# Minibinder design against a Pseudomonadaceae tetratricopeptide repeat protein

The site on this tetratricopeptide repeat protein from Pseudomonadaceae poses a mixed chemical problem. Leucine, isoleucine and valine side chains lie close to glutamates and glutamines, so a binder must cover a greasy surface without stranding the polar groups around it. The starting design is a 71-residue minibinder with three helices. Nothing here is tested in an assay: the structures and all effects on binding are model predictions.

Target sequence: MSKSVCVFNLLERLLPMPEQVVVVEPGEMQRLYSGVGIPSLRTAELAGQARFANLHEVKAANPLLGLVDLIEIHQTYACLRAAAVDGDPDAMNDLGWLWLNGTRLASDPILARRLFKLAAVEGSGEAFFNLAEQAYYGKGMVTNPALAIDYYEQAFEHGAPGAALALGAIYEEGDEGVMVDHGRAMLWYKRAVEGKRTGITGCVTAASYAAT

Starting binder: MSDVEQIRRTLVIFWRAIFYEPDPEKKRELKRQAVSFIEGSIRFLRKNYSDDPYLEEAVSALKRLKADYEQ

The predicted pose of the binder on its target:
């Protein structure tokens, strides 16, 4: 309870309202849930946004579609913000994902990282995975493969798909500060196969596509 | 700038004004003004975009936003 209260106060100060909605290229709406990282489908249902996920094209020749798109992203954001303030880690992760990828928002990977950290504290495996992606690819931070490994391991422990595959690849190829270790690579690849067989569910569908 | 683009920009202005307004009574007044603007926007679109295949979808979206402000 007290930890959750502190998180809510921080969220209210950190969650800006979008300044503008930009016109997106065809297919950019699908990118909302397919960029770097993974949104939660449960939070999308709170926003009533199954249709939002399928709105993949805004054409300059029909401004009414642009208006519909604006209203839908605003309502999605408002619902996610309300759920995140209420302590829902999936909403925190999804807001982080929106700010990370700049989908209909100005990209802010620093805000995204703060949101992912809040979600990770509440046990979001997807948030640990997204933190690992930021550390590994340098999104809003200097690349840090050792930190990415720590986050990918925590993502795996919390059931996030793709984490074991990422760890296998990192140890197979090596990177700055990470020695090649074919034994660890093999171990992680084996865990990736075992994890898929255990049927990790929930928000895994988009992550499973991203991992393959 | 198109008339629909003006509606879009005005909605964003209302969203930001309402979000950043700390005074609950002023916030309620801003919501009432936004509702009035949305109602006018629906009438405008029905009059000027009556043959557009996406008119009813846009009207439905505007009605959902209106309902959010009326809570």
């Amino acid at each position: 309870m007290s930890k959750s209260v502190c998180v809510f106060n921080l969220l209210e100060r950190l969650l800006p309202m979008p300044e503008q909605v930009v016109v997106v290229e065809p297919g950019e709406m699908q990118r909302l849930y397919s960029g770097v990282g993974i949104p939660s489908l449960r939070t999308a249902e709170l926003a009533g946004q199954a249709r939002f996920a399928n709105l993949h094209e805004v054409k300059a020749a029909n401004p009414l579609l642009g208006l519909v798109d604006l209203i839908e992203i605003h309502q999605t954001y408002a619902c996610l913000r309300a759920a995140a303030v209420d302590g829902d880690p999936d909403a925190m992760n999804d807001l982080g994902w929106l700010w990370l990828n700049g989908t209909r928002l100005a990209s802010d990977p620093i805000l995204a990282r703060r949101l992912f950290k809040l979600a990770a504290v509440e046990g979001s495996g997807e948030a640990f995975f997204n933190l690992a992606e930021q550390a590994y690819y340098g999104k809003g931070m200097v690349t840090n493969p050792a930190l990415a490994i720590d986050y990918y391991e925590q993502a795996f422990e919390h059931g996030a798909p793709g984490a074991a595959l990422a760890l296998g690849a990192i140890y197979e190829e090596g990177d700055e500060g990470v020695m090649v270790d074919h034994g660890r690579a093999m171990l992680w690849y084996k865990r990736a196969v075992e994890g898929k067989r255990t049927g990790i569910t929930g928000c895994v569908t988009a992550a499973s596509y991203a991992a393959t | 700038m198109s008339d629909v683009e003006q509606i879009r920009r005005t909605l964003v202005i209302f969203w930001r004004a309402i979000f950043y307004e700390p005074d609950p009574e002023k916030k309620r007044e801003l919501k009432r003004q936004a509702v009035s603007f949305i109602e006018g926007s629906i009438r405008f679109l029905r009059k000027n975009y009556s043959d557009d295949p996406y008119l009813e979808e846009a009207v439905s979206a505007l009605k959902r936003l209106k309902a959010d402000y009326e809570q």

All mutations are in the binder. Each variant is compared with the parent sequence, the best design up to that point.

Variant 1. D52F scores level with the parent sequence, which is kept. The binder's loop residue Asp52 rests against target Leu64, whereas phenylalanine only grazes Pro63 and Leu64. The ring is more hydrophobic but seems to find little to cover here.

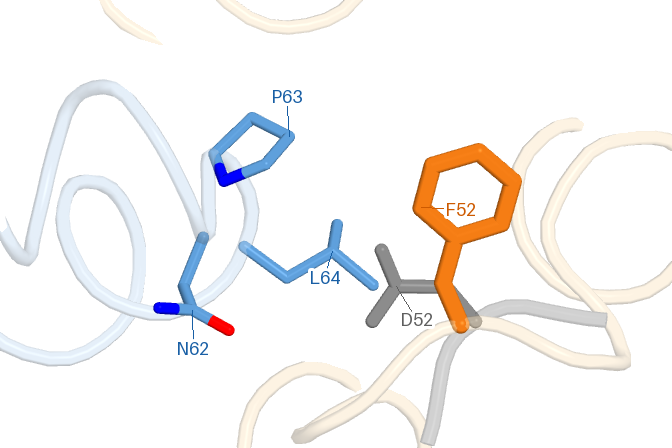
D52F near target Asn62, Pro63 and Leu64, with the old side chain gray, the new one orange and target residues blue. Only one of the repeated predictions is pictured each time, with dashes for its possible hydrogen bonds; a bond that most other predictions lack is treated as absent in the text.

Variant 2. L11I scores above the parent sequence and is carried forward. In binder helix 1, leucine sits against target Ile71, while isoleucine lightly brushes Leu67, Leu70 and Ile71. Binder Arg64 gains a hydrogen bond to target Gln75, and binder Glu57 loses its salt bridge to target Arg51. The branched side chain may seat the helix better, though such light contacts do not clearly explain the gain.

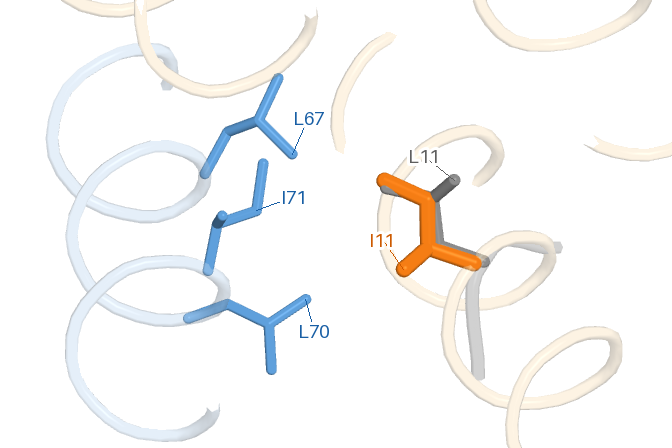
L11I beside target Leu67, Leu70 and Ile71, with the old binder overlaid on the new pose.

Variant 3. With W15F, the design scores below the parent sequence. Tryptophan in helix 1 lies against target Leu70 and His74; phenylalanine keeps both and adds Glu19 and Val22. Binder Leu55, however, slips off target Leu64. Touching more residues is no guarantee of a better fit, and the mutation is set aside.

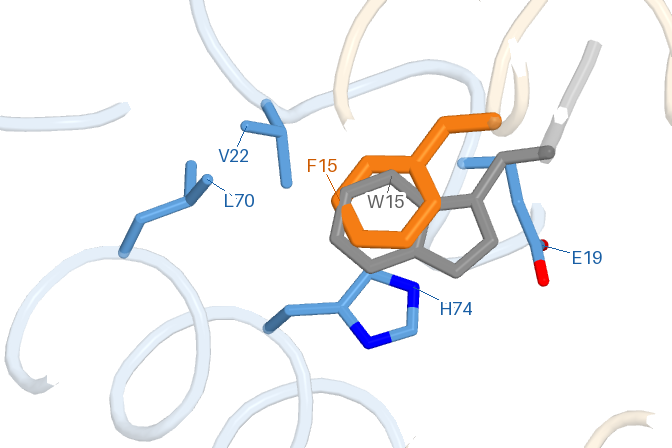
W15F with target Glu19, Val22, Leu70 and His74.

Variant 4. A58W also scores below the parent sequence and is dropped. Both side chains at this helix 3 position contact target Leu64, but with tryptophan the binder adopts another pose. Alanine probably allows a close approach that the bulky indole prevents.

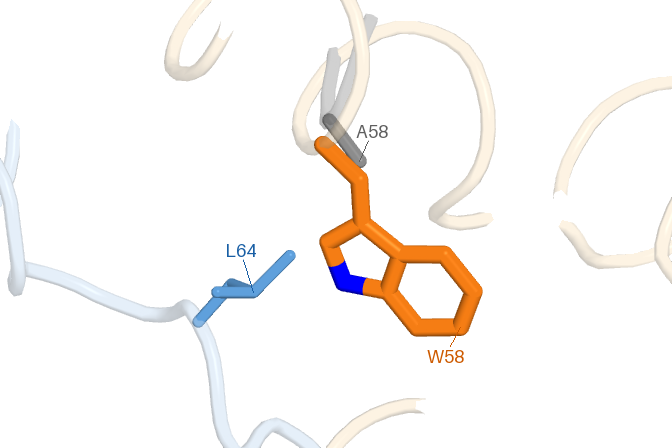
A58W at target Leu64, with the old binder overlaid on the new pose.

Variant 5. L45Y+Y49F scores far below the parent sequence and is discarded. Binder Leu45 in helix 2 and Tyr49 in the following loop both help enclose target Leu64. After the changes, the model cannot place the binder reliably. Added bulk at 45, the missing hydroxyl at 49, or both could be responsible.

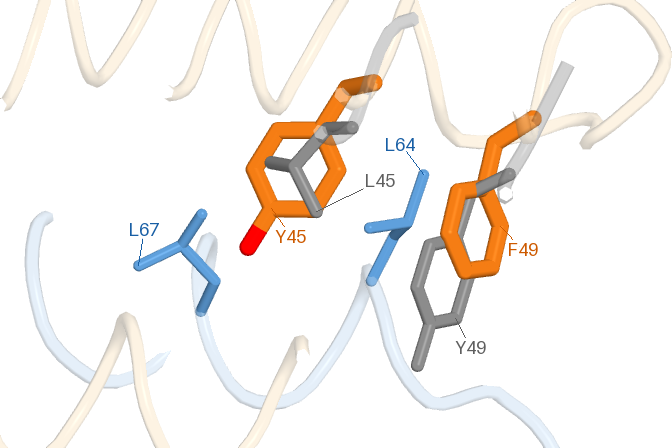
L45Y+Y49F with target Leu64 and Leu67.

Variant 6. V4A+R16N+L62I is another that scores far below the parent sequence, which stays in place. In helix 1, Val4 covers target Pro63 and Leu64, and Arg16 just reaches target Glu19; in helix 3, Leu62 meets target Leu67 and Ile71. The variant yields no dependable binding geometry. Disturbed hydrophobic packing is a plausible cause, but the mutations cannot be separated.

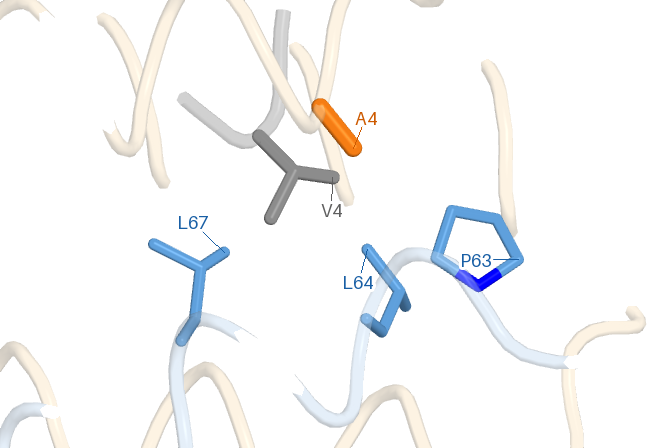
V4A near target Pro63, Leu64 and Leu67.

Variant 7. R8M+W15F scores above the parent sequence, and both mutations are kept. In helix 1, Arg8 contacts only target Leu70, whereas methionine lies across Val24, Gly66, Leu67 and Leu70. Binder Phe15 holds target His74 and adds Glu19, giving up Leu70. Binder Arg9 and Val12 also reach target Val24, and binder Arg16 meets target Gln20. Since W15F alone scores lower on the same background, the comparison points to R8M, whose flexible, uncharged chain plausibly suits this nonpolar patch.

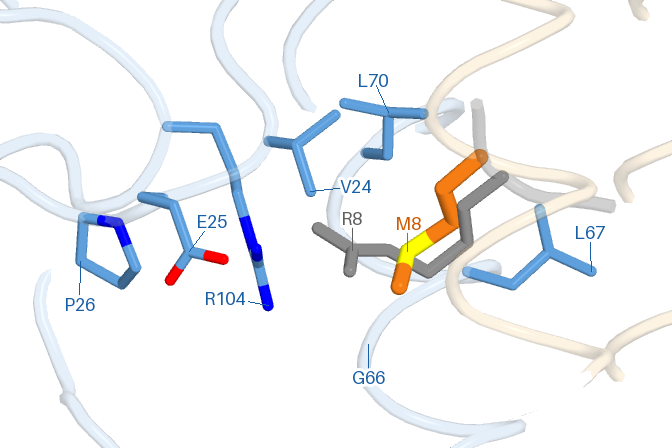
R8M among target Val24, Glu25, Pro26, Gly66, Leu67, Leu70 and Arg104.

Variant 8. S41T scores far below the parent sequence and is rejected. Binder Ser41, in helix 2, has no lasting contact with the target, yet threonine leaves the complex without a trustworthy pose. Interface contacts cannot explain this; the extra methyl might disturb the binder's own packing.

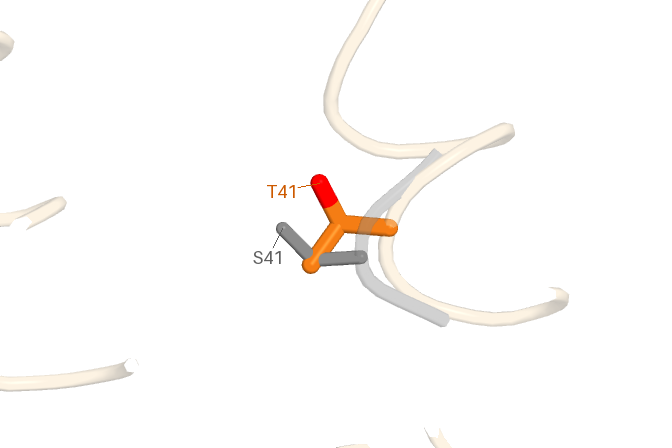
S41T, with the variant overlaid on the earlier design's pose and no target residue near enough to draw.

Variant 9. For V12S, the design scores below the parent sequence, so valine stays. This helix 1 valine sits against target Val24 and Leu70, while serine only skims Leu70. Binder Met8 and Arg9 lose target Val24 too, suggesting that a nonpolar side chain at 12 helps hold this stretch against the target.

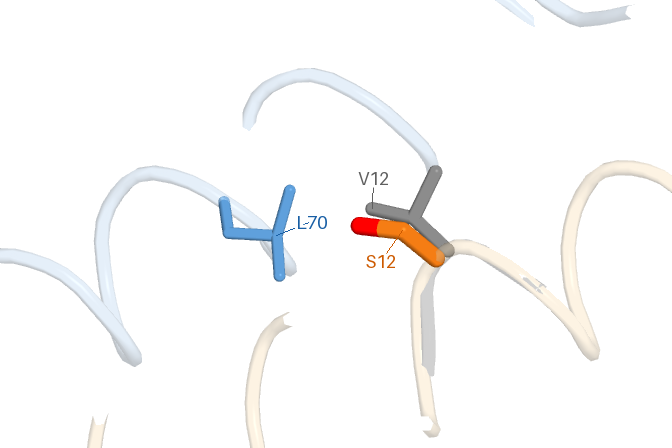
V12S beside target Leu70, with the old binder overlaid on the new pose.

Variant 10. M8Y scores far below the parent sequence and goes no further. Tyrosine retains target Leu67 and Leu70, adds Pro26 and hydrogen-bonds to the Val24 backbone. However, methionine's packing against Val24 and Gly66 disappears, binder Arg9 and Val12 leave target Val24, and binder Phe15 leaves target Glu19. The rigid ring apparently costs its neighbors more than the hydrogen bond returns.

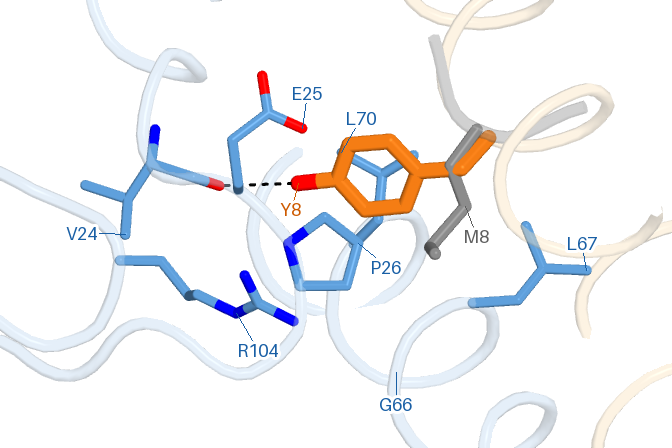
M8Y among target Val24, Glu25, Pro26, Gly66, Leu67, Leu70 and Arg104.

Variant 11. D52E scores about even with the parent sequence and is not adopted. By now, the binder's loop aspartate hydrogen-bonds to target Asn62 as well as touching Leu64; the longer glutamate makes only glancing contact with either. Together with D52F, this suggests that the position contributes little.

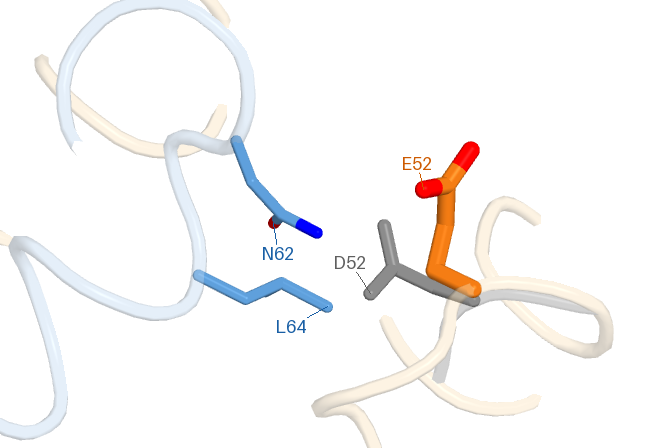
D52E with target Asn62 and Leu64.

Variant 12. I13S+A34F+K63Q scores above the parent sequence and replaces it. The positions lie in binder helices 1, 2 and 3 respectively, and none touches the target consistently, before or after. An effect on the binder's fold is possible, but contacts offer no explanation and no single mutation can be credited.

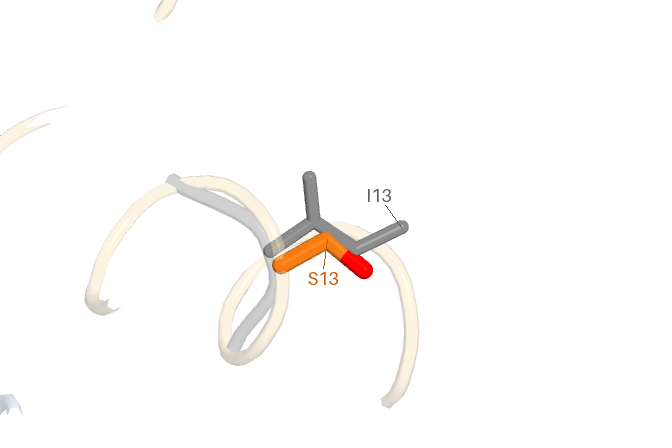
I13S, with no target residue near enough to draw.

Variant 13. V12T+Y20N+Y54F scores below the parent sequence and is left behind. In helix 1, Thr12 keeps target Leu70 but loses Val24, and Asn20 lacks tyrosine's hydrogen bond to target Gln20. Binder Arg16 also loses its hold on target Gln20 and the Glu19 backbone. Loop residue 54 contacts target Asn62 and Leu65 with either ring, so the helix 1 changes are the likelier, though unproven, causes.

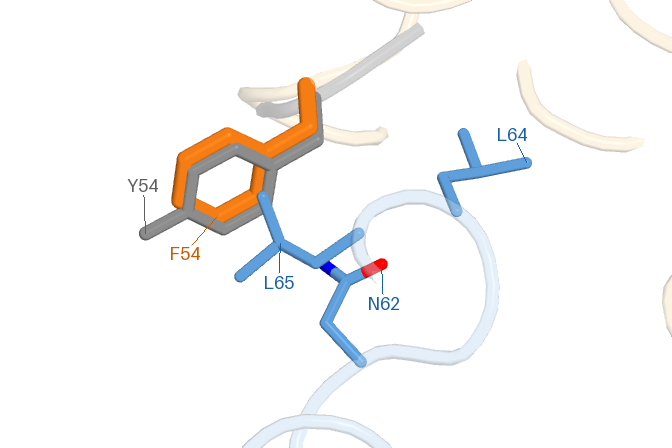
Y54F with target Asn62, Leu64 and Leu65.

Variant 14. F19Q scores below the parent sequence, so phenylalanine is retained. Either side chain in helix 1 contacts target Met17, Glu19 and Gln20. With the partners unchanged, the difference may be that a flat, nonpolar ring covers them better than a flexible amide.

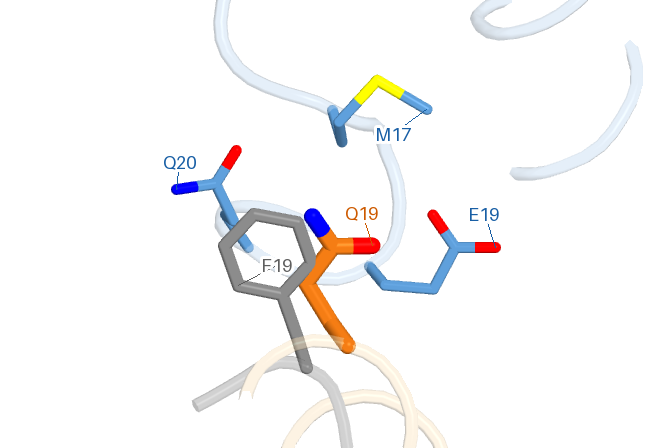
F19Q against target Met17, Glu19 and Gln20.

Variant 15. R9S+L45Y+L55M scores below the parent sequence and is not taken forward. In helix 1, Arg9 leans on target Val24 and forms a salt bridge with Glu25; serine loses the bridge and hardly reaches Val24. Tyr45 in helix 2 keeps target Leu64 and adds Leu67, which binder Val4 relinquishes. Position 55 in helix 3 only skims target Leu64 either way. The lost charge pair and crowding by tyrosine are both plausible contributors.

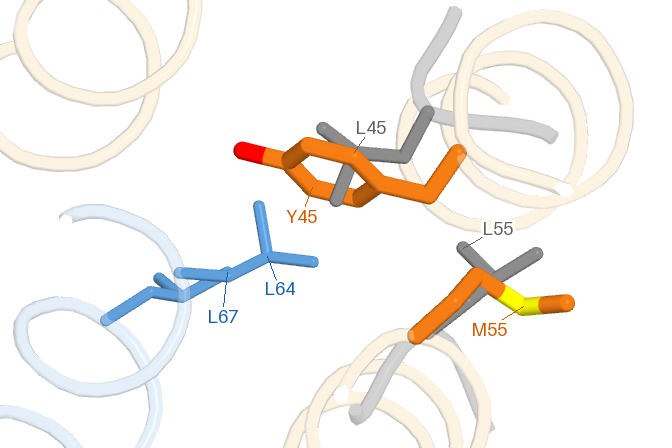
L45Y+L55M near target Leu64 and Leu67.

The best design overall is variant 12, which carries R8M+L11I+I13S+W15F+A34F+K63Q. It scores far above the starting design, and its interface is predicted with confidence.

Final binder: MSDVEQIMRTIVSFFRAIFYEPDPEKKRELKRQFVSFIEGSIRFLRKNYSDDPYLEEAVSALQRLKADYEQ

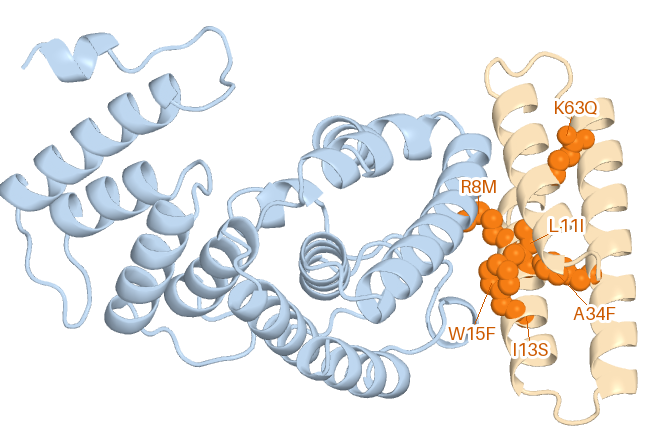
The final complex, with the target pale blue, the binder pale orange and side chains that differ from the start as orange spheres.

The predictions favor close nonpolar coverage of target Leu64, Leu67, Leu70, Ile71 and Val24. Binder Val4, Leu45, Tyr49 and a small Ala58 surround target Leu64, while binder Ala61, Leu62 and Leu65 cover target Ile71. Along binder helix 1, the preferred residues are flexible methionine at 8, isoleucine at 11, valine at 12 and an aromatic ring at 19. Phenylalanine at 15 is supported only alongside Met8.

At the rim, the best model pairs binder Arg9 and Arg64 with target Glu25 and Glu72, and binder Arg16 and Tyr20 hydrogen-bond around target Gln20, though none of these is tested singly. Binder position 52 tolerates both replacements tried. The predictions argue against bulky rings at binder positions 8 and 58, polar replacements at 12 and 19, and threonine at 41, despite its distance from the target.